User: How can a nanobody grip a surface that mixes charged side chains, aromatic rings and exposed backbone, when every polar group it buries must give up water? The target is a resolvase/invertase-type recombinase catalytic domain-containing protein from Nocardia mangyaensis.

Target: MKPTAIGYLRSDISGTAQNWDEIRIRSLAKRYGYDLAKTIVCTPRTSDPITRLITTAHRTAAETVFTPHLAHLGTELPNALIRTCDVITVNDENTYARTYFVFASPTVIT

Starting nanobody: DVQLQESGGGLVQAGGSLRLSCAASGSILSLHRIGWWRQAPGKEREFVARINDEGRIYLADSVKGRFTISIDSAENTLALQMNRLKPEDTAVYYCFAVLGTNYWGQGTQVTVSS

Folding the sequences together gives this model.
Amino acid sequence: MKPTAIGYLRSDISGTAQNWDEIRIRSLAKRYGYDLAKTIVCTPRTSDPITRLITTAHRTAAETVFTPHLAHLGTELPNALIRTCDVITVNDENTYARTYFVFASPTVIT
Amino acid sequence: DVQLQESGGGLVQAGGSLRLSCAASGSILSLHRIGWWRQAPGKEREFVARINDEGRIYLADSVKGRFTISIDSAENTLALQMNRLKPEDTAVYYCFAVLGTNYWGQGTQVTVSS
């Protein structure tokens, strides 16, 4: 059984490349062995898009979110999202693994 | 830094078997999304097998029933047992893991002759 993933992009960031971004999300999810349930497209008018993304991830039981690059998620990877699922950036094929509670692991803060 | 080193690749006839190993410089059980990827000539790198943090195994459709992925914690290695090999399995096979950032091995060549 394939794990479920969802796609996520902001149409204002993709711009004229939106169809290409959606194609690349689908292609990478397939190459990475995921069943892509849907791609969420948000606009500047979308209120609280990260909450909508997290809610959709729970509803679909998605293990992973695919997005063209981190700018679609804001200036940085949202903590609430990465605590829920993996994030894979399509443009550089980079995997950000889901974080869990870690009682014994030190965190380097600088 | 994590270092990943593949071994066990080689030339084998169709229908044969190979076992790949990936040695990790740190504890393999501390790594996330550990698995195997491959890249055939002229193609993009594709997923072969992985193990998630809960120990669930995922295999690509093209290798189900033929390949088995496992961790040997005593040897601190990730293994890929490849049976009933086909010419289409010819590729460079890469070990992959995440610990903060992504780590790839240098790859090991598997060549399946007809």

Advisor: Buried polar groups need new partners, and the shapes must fit. Here the nanobody's framework meets the target's helical Arg31 and Tyr32, CDR1 reaches target Asp86, and CDR3 lies against the target stretch from Asn94 to Ala97. Numbering is sequential along each chain, not by an antibody scheme. All structures and outcomes here are computed, and none is measured in a lab.

User: What do Glu54→Arg and Tyr58→Leu do together in the binder's CDR2?

Advisor: Glu54 has no lasting target contact, while Tyr58 rests on target Pro3 and hydrogen-bonds to target Glu63. This variant is predicted to bind far more weakly, with no reliable placement on the target. Leucine lacks the ring and hydroxyl, but either replacement could be responsible.

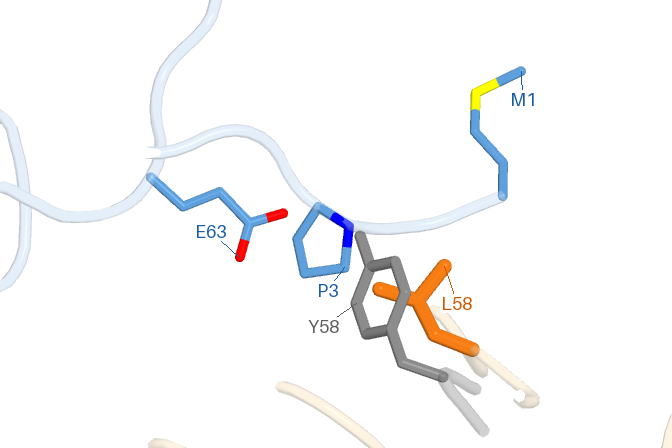
Tyr58→Leu near target Met1, Pro3 and Glu63, with the old side chain gray, the new one orange and target residues blue. Each close-up shows one of several predicted models, with close polar atoms joined by dashes; the discussion ignores those that don't recur across predictions.

User: What about Tyr58→His with Asn102→Lys?

Advisor: Alongside Tyr58, this changes a CDR3 residue that hydrogen-bonds to target Asn94 and the Thr95 backbone, and packs against Thr95. The pair is predicted to be severely damaging, leaving the binding geometry uncertain. Lysine may be too long for those close hydrogen bonds, though its effect cannot be separated from histidine's.

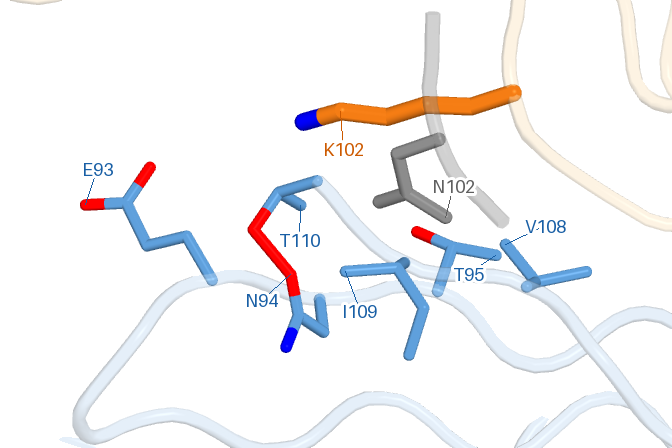
Asn102→Lys with nearby target residues, including Glu93, Asn94 and Thr95.

User: And Tyr58→Leu alone?

Advisor: This isolates the residue touching target Pro3 and Glu63. The variant is expected to be a much weaker binder, and no dependable complex emerges. Leucine therefore does the damage even without Arg54, perhaps because a branched, nonpolar side chain suits this partly polar patch poorly.

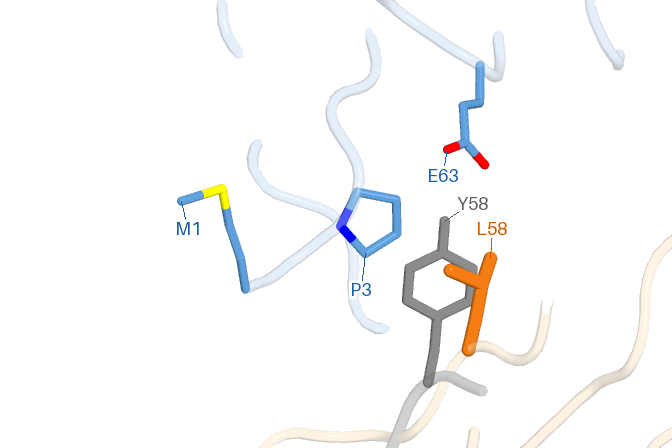
Tyr58→Leu beside target Met1, Pro3 and Glu63.

User: How do Phe96→Ile and Val98→Ile fare in CDR3?

Advisor: Binder Phe96 only grazes target Thr95, while Val98 sits against Thr95 and Ala97. The combination is predicted to be harmful. Ile96 makes no lasting contact, and Ile98 keeps only Thr95. The nanobody shifts: its His32 gains target Asp86 and Ala97, and its Arg33 pairs with Glu63, but the hydrogen bonds from Tyr58 to Glu63 and Asn102 to Asn94 disappear. The reshaped side chains may seat CDR3 less well.

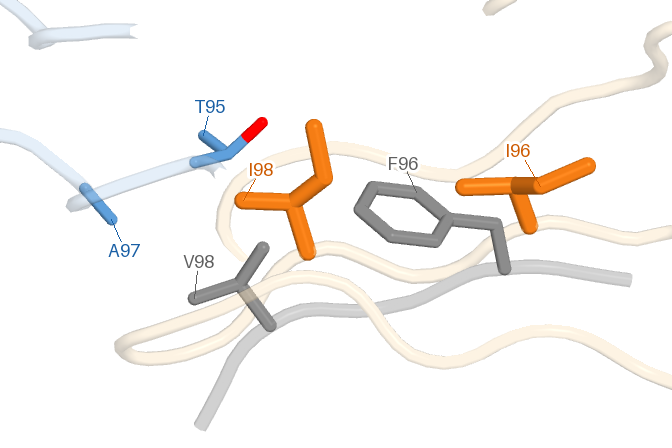
Phe96→Ile and Val98→Ile near target Thr95 and Ala97.

User: What happens with Gly100→Arg?

Advisor: Binder Gly100, in CDR3, has no regular target partner. With arginine, the nanobody is predicted to bind much more weakly and finds no convincing position. The contacts do not explain why.

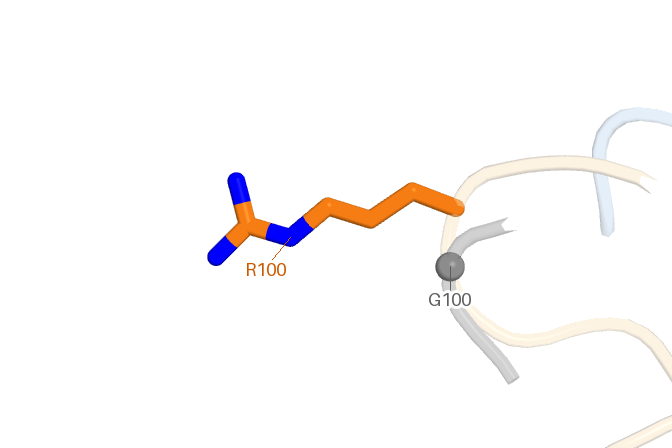
Gly100→Arg, with no target residue close enough to draw.

User: What does Asn102→Ser do?

Advisor: It shortens the binder side chain that hydrogen-bonds to target Asn94 and the Thr95 backbone. The replacement is predicted to be very harmful, and the complex becomes uncertain. In this setting, serine may not reach the partners that asparagine does.

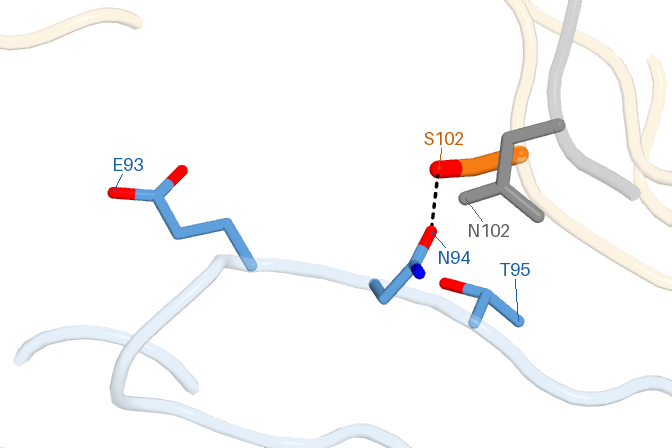
Asn102→Ser beside target Glu93, Asn94 and Thr95.

User: How about Arg33→Asp with Val98→Leu?

Advisor: Arg33, in CDR1, packs against target Asp86 and forms a salt bridge with it; Val98 touches target Thr95 and Ala97. A far weaker binder is expected, with no trustworthy docking arrangement. Aspartate facing Asp86 could turn attraction into repulsion, although leucine may contribute too.

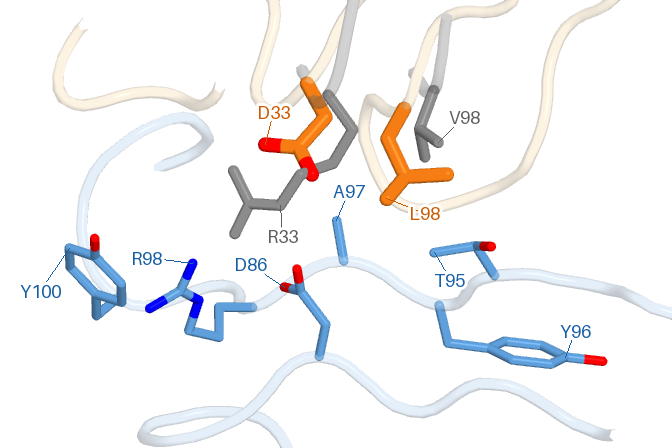
Arg33→Asp and Val98→Leu with nearby target residues, including Asp86, Thr95 and Ala97.

User: What is the effect of Asn52→Lys?

Advisor: This CDR2 asparagine makes no persistent target contact. Lysine is predicted to be highly damaging, leaving no well-defined complex. No lost contact accounts for that, and acidic target residues nearby evidently do not guarantee a predicted gain from positive charge.

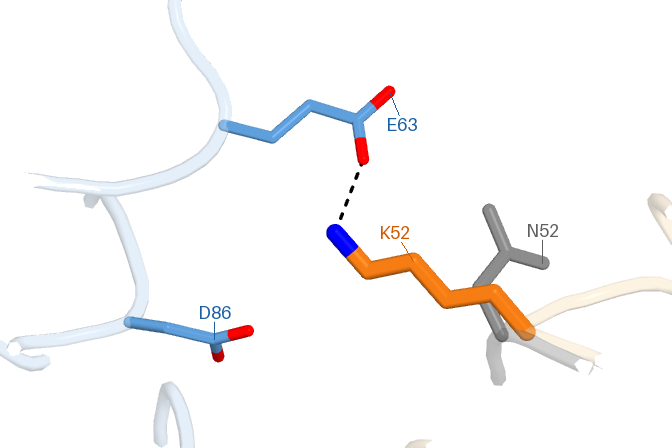
Asn52→Lys near target Glu63 and Asp86.

User: And Arg33→His with Phe96→Tyr?

Advisor: These alter the binder's salt bridge to target Asp86 and its light touch on Thr95. The variant is predicted to bind far more weakly, and its placement is unresolved. Histidine is shorter than arginine and mostly neutral, while tyrosine adds a hydroxyl to accommodate; either could matter.

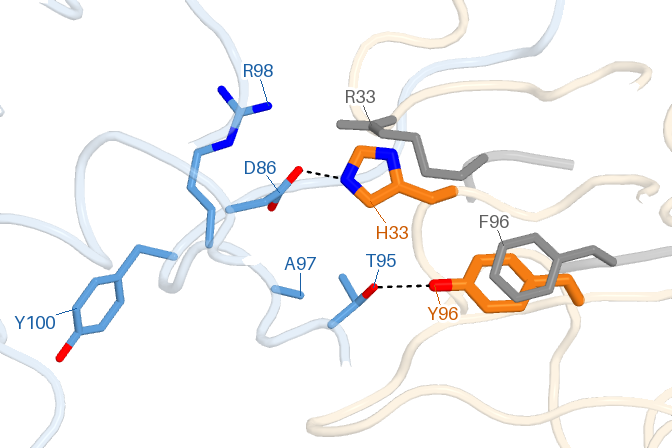
Arg33→His and Phe96→Tyr with nearby target residues, including Asp86 and Thr95.

User: How does Asn102→His fare?

Advisor: The asparagine's partners are again target Asn94 and Thr95. Histidine is predicted to be strongly harmful, with no credible bound arrangement. Although it can hydrogen-bond, its rigid ring may fit poorly so close to the target strand.

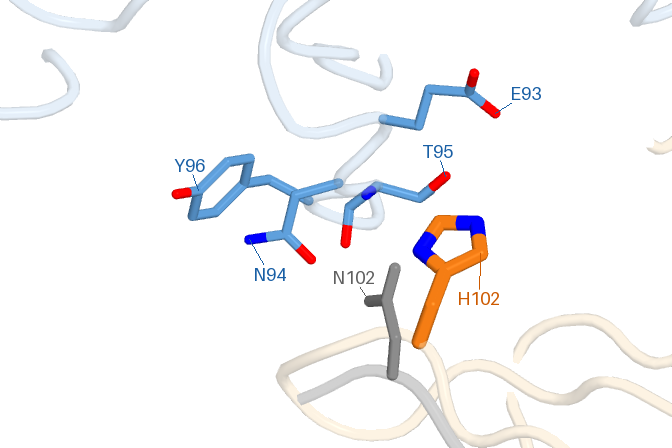
Asn102→His laid onto the earlier design's pose, beside target Glu93, Asn94, Thr95 and Tyr96.

User: What about Arg50→Gly with Asp53→Glu in CDR2?

Advisor: Arg50 hydrogen-bonds to the backbone of target Tyr32 and lies against Tyr34, while Asp53 touches target Tyr100. This variant is expected to be a much weaker binder and settles into no reliable position. Removing arginine's side chain is a plausible cause, but neither replacement is isolated.

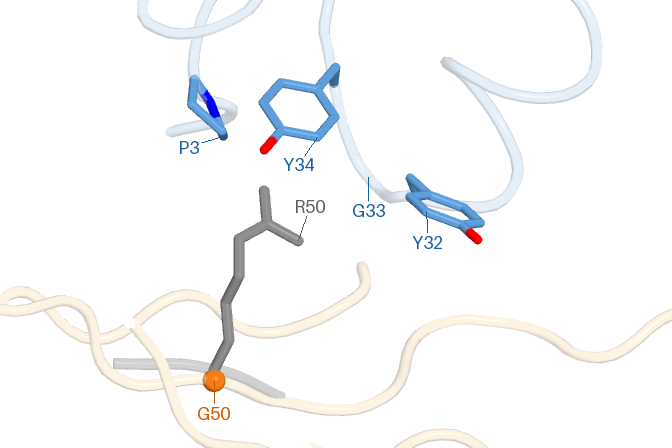
Arg50→Gly laid onto the earlier design's pose, near target Pro3, Tyr32, Gly33 and Tyr34.

User: What does Val98→Leu do alone?

Advisor: Valine rests on target Thr95 and Ala97. With leucine, the nanobody is predicted to bind more weakly. Both contacts survive, and binder His32 gains target Asp86, Ala97 and Tyr100, but Arg50 loses its contacts with Tyr32 and Tyr34, and Arg33 stops packing on Asp86. The extra bulk may disturb the fit elsewhere.

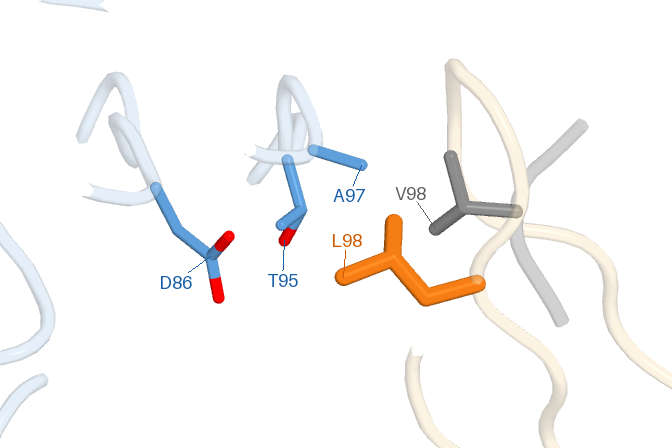
Val98→Leu near target Asp86, Thr95 and Ala97.

User: And Asp53→Ser with Tyr58→Asn?

Advisor: The original residues contact target Tyr100, and Pro3 and Glu63, respectively. The pair is predicted to be tolerated, with little change either way. Ser53 only brushes Tyr100, and Asn58 keeps Pro3 without the Glu63 hydrogen bond. So neither the ring nor that bond seems essential. Asparagine's polarity may suit the patch better than leucine does, unless Ser53 is compensating.

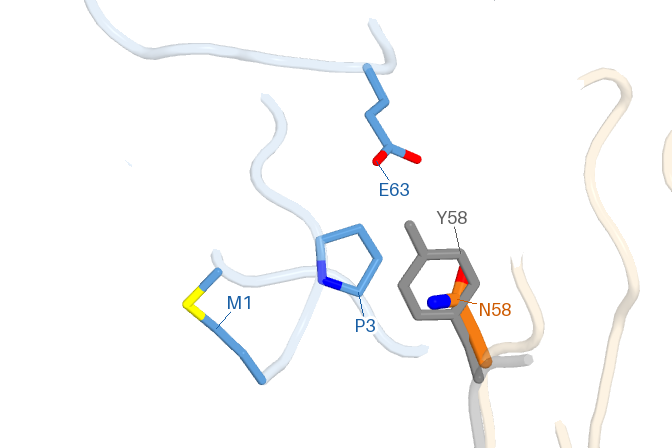
Tyr58→Asn beside target Met1, Pro3 and Glu63.

User: What happens with Arg33→Val and Gly100→Arg?

Advisor: Binder Arg33 forms the salt bridge to target Asp86, and Gly100 has no regular partner. Together, the replacements are predicted to be advantageous, and this becomes the best design so far. Val33 makes no lasting contact, but the nanobody shifts so that its His32 hydrogen-bonds to Asp86 and packs against Asp86 and Ala97. Arg100 forms a backbone-to-backbone hydrogen bond with Ala97. Lost are the links from Tyr58 to target Glu63, Asp61 to Lys2 and Val98 to Ala97.

Since Gly100→Arg alone is predicted to be damaging, the smaller residue at 33 may let CDR3 settle along the target. Val33 is never tried alone.

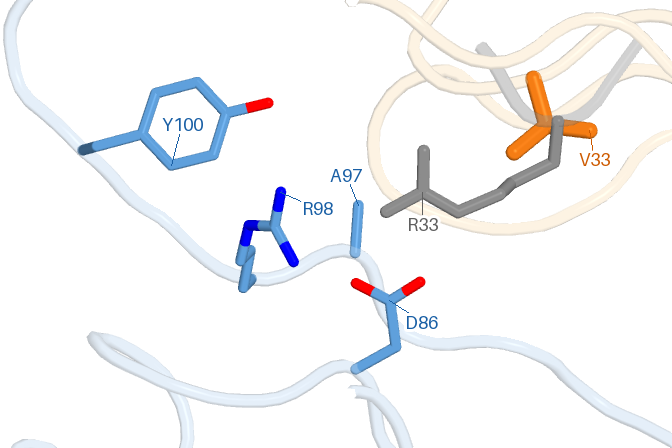
Arg33→Val near target Asp86, Ala97, Arg98 and Tyr100.

User: With Val33 and Arg100 carried forward, what does Arg100→Tyr do?

Advisor: Binder Arg100 holds target Ala97 through its backbone. Tyrosine is predicted to be harmless but no improvement, so arginine stays. The backbone bond persists, the ring meets target Thr107, and a shift restores the salt bridge from binder Asp61 to target Lys2. Positive charge at position 100 appears unnecessary.

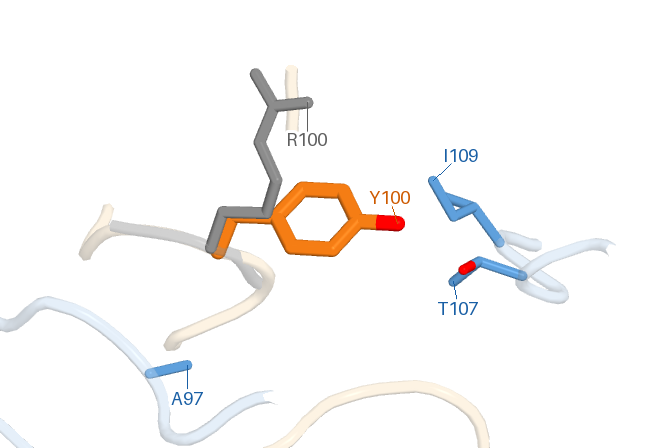
Arg100→Tyr near target Ala97, Thr107 and Ile109.

User: How about Leu31→Asn?

Advisor: Binder Leu31, in CDR1, has no steady partner on the target. The variant is predicted to bind far more weakly than the best design so far, with no dependable placement. The contacts give no explanation, though leucine might support the loop carrying His32.

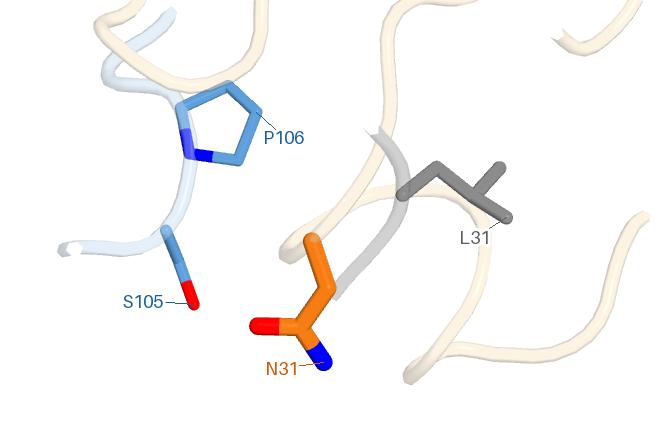
Leu31→Asn laid onto the earlier design's pose, near target Ser105 and Pro106.

User: And Arg100→Glu?

Advisor: This again changes the residue whose backbone bonds to target Ala97. Glutamate is predicted to be very damaging. That bond disappears, and Glu100 only skims target Thr95, Tyr96 and Ala97. As the nanobody shifts, its Thr101 loses target Tyr96, although Asp61 regains Lys2. Given that arginine and tyrosine both fit, negative charge may be what unsettles the backbone pairing.

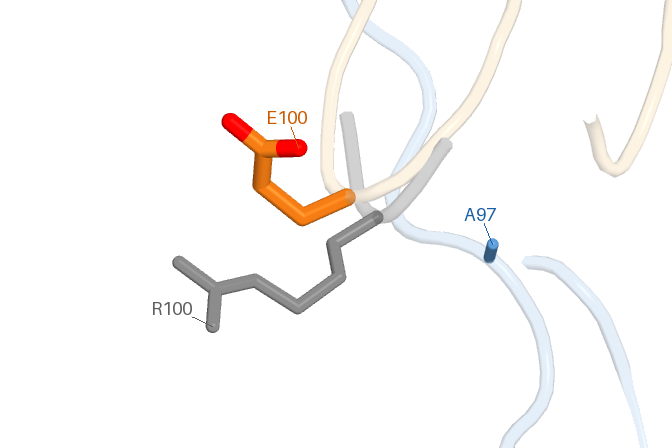
Arg100→Glu beside target Ala97.

User: What does Asn102→Ser do with Val33 and Arg100 present?

Advisor: Here binder Asn102 packs against target Asn94 and Thr95 and hydrogen-bonds to the Thr95 backbone. The variant is predicted to bind more tightly and becomes the best design so far. Ser102 hydrogen-bonds to Asn94 and the Thr95 backbone through both its side chain and its own backbone, and still packs on Thr95. Binder Arg45 also gains a salt bridge with target Glu93. The same replacement is predicted to be very harmful in the starting design, so serine probably helps only once CDR3 has shifted, when its small size lets the backbones approach.

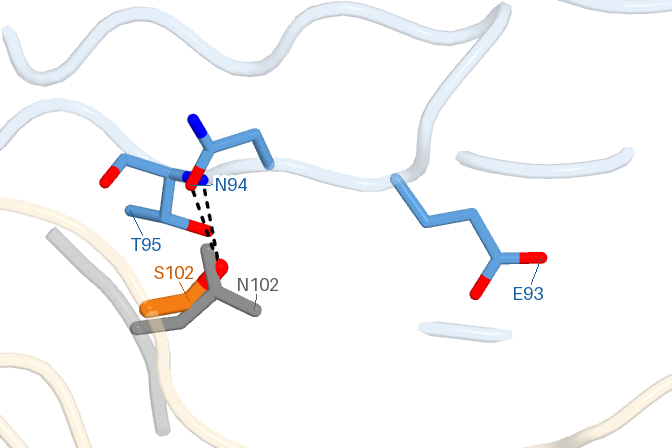
Asn102→Ser near target Glu93, Asn94 and Thr95.

User: Which design comes out best overall?

Advisor: The one carrying Arg33→Val, Gly100→Arg and Asn102→Ser. It has a confidently modelled interface and is expected to be a far stronger binder than the starting nanobody.

Final sequence: DVQLQESGGGLVQAGGSLRLSCAASGSILSLHVIGWWRQAPGKEREFVARINDEGRIYLADSVKGRFTISIDSAENTLALQMNRLKPEDTAVYYCFAVLRTSYWGQGTQVTVSS

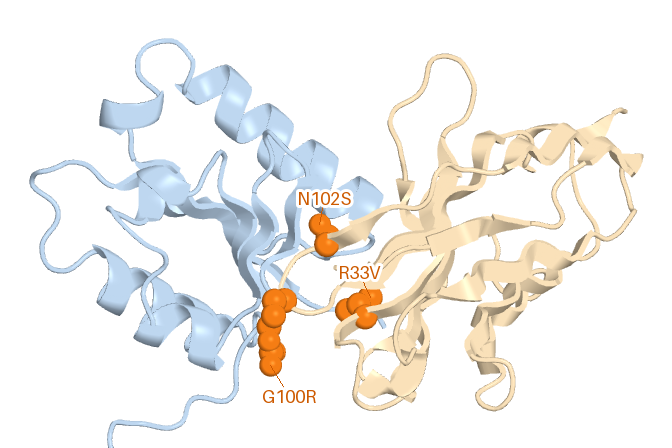
The whole final complex, with the target pale blue, the binder pale orange and the side chains that differ from the start as orange spheres.

User: What does this target want from a binder?

Advisor: The predictions favor a CDR3 that pairs its backbone with target Asn94 to Ala97. That means compact valine at binder position 98, arginine or tyrosine at 100, and small, polar serine at 102, with Thr101 against target Tyr96. These preferences depend on context: Arg100 is favored together with Val33, and Ser102 with both, while binder His32 takes over target Asp86.

On the other side, binder Trp37 and Phe47 supply aromatic packing against target Tyr32, the backbones of Arg45 and Phe47 hold target Arg31, and Arg45 pairs with Glu93. Binder Arg50 reaches target Tyr32 and Tyr34. Position 58 covers target Pro3 with tyrosine, or with asparagine alongside Ser53.

The predictions argue against glutamate at binder position 100 and asparagine at 31, and, in the starting design, against leucine at 58 or 98, histidine at 102 and lysine at 52. They favor judging replacements in combination, because a side chain that fails in one arrangement can suit another.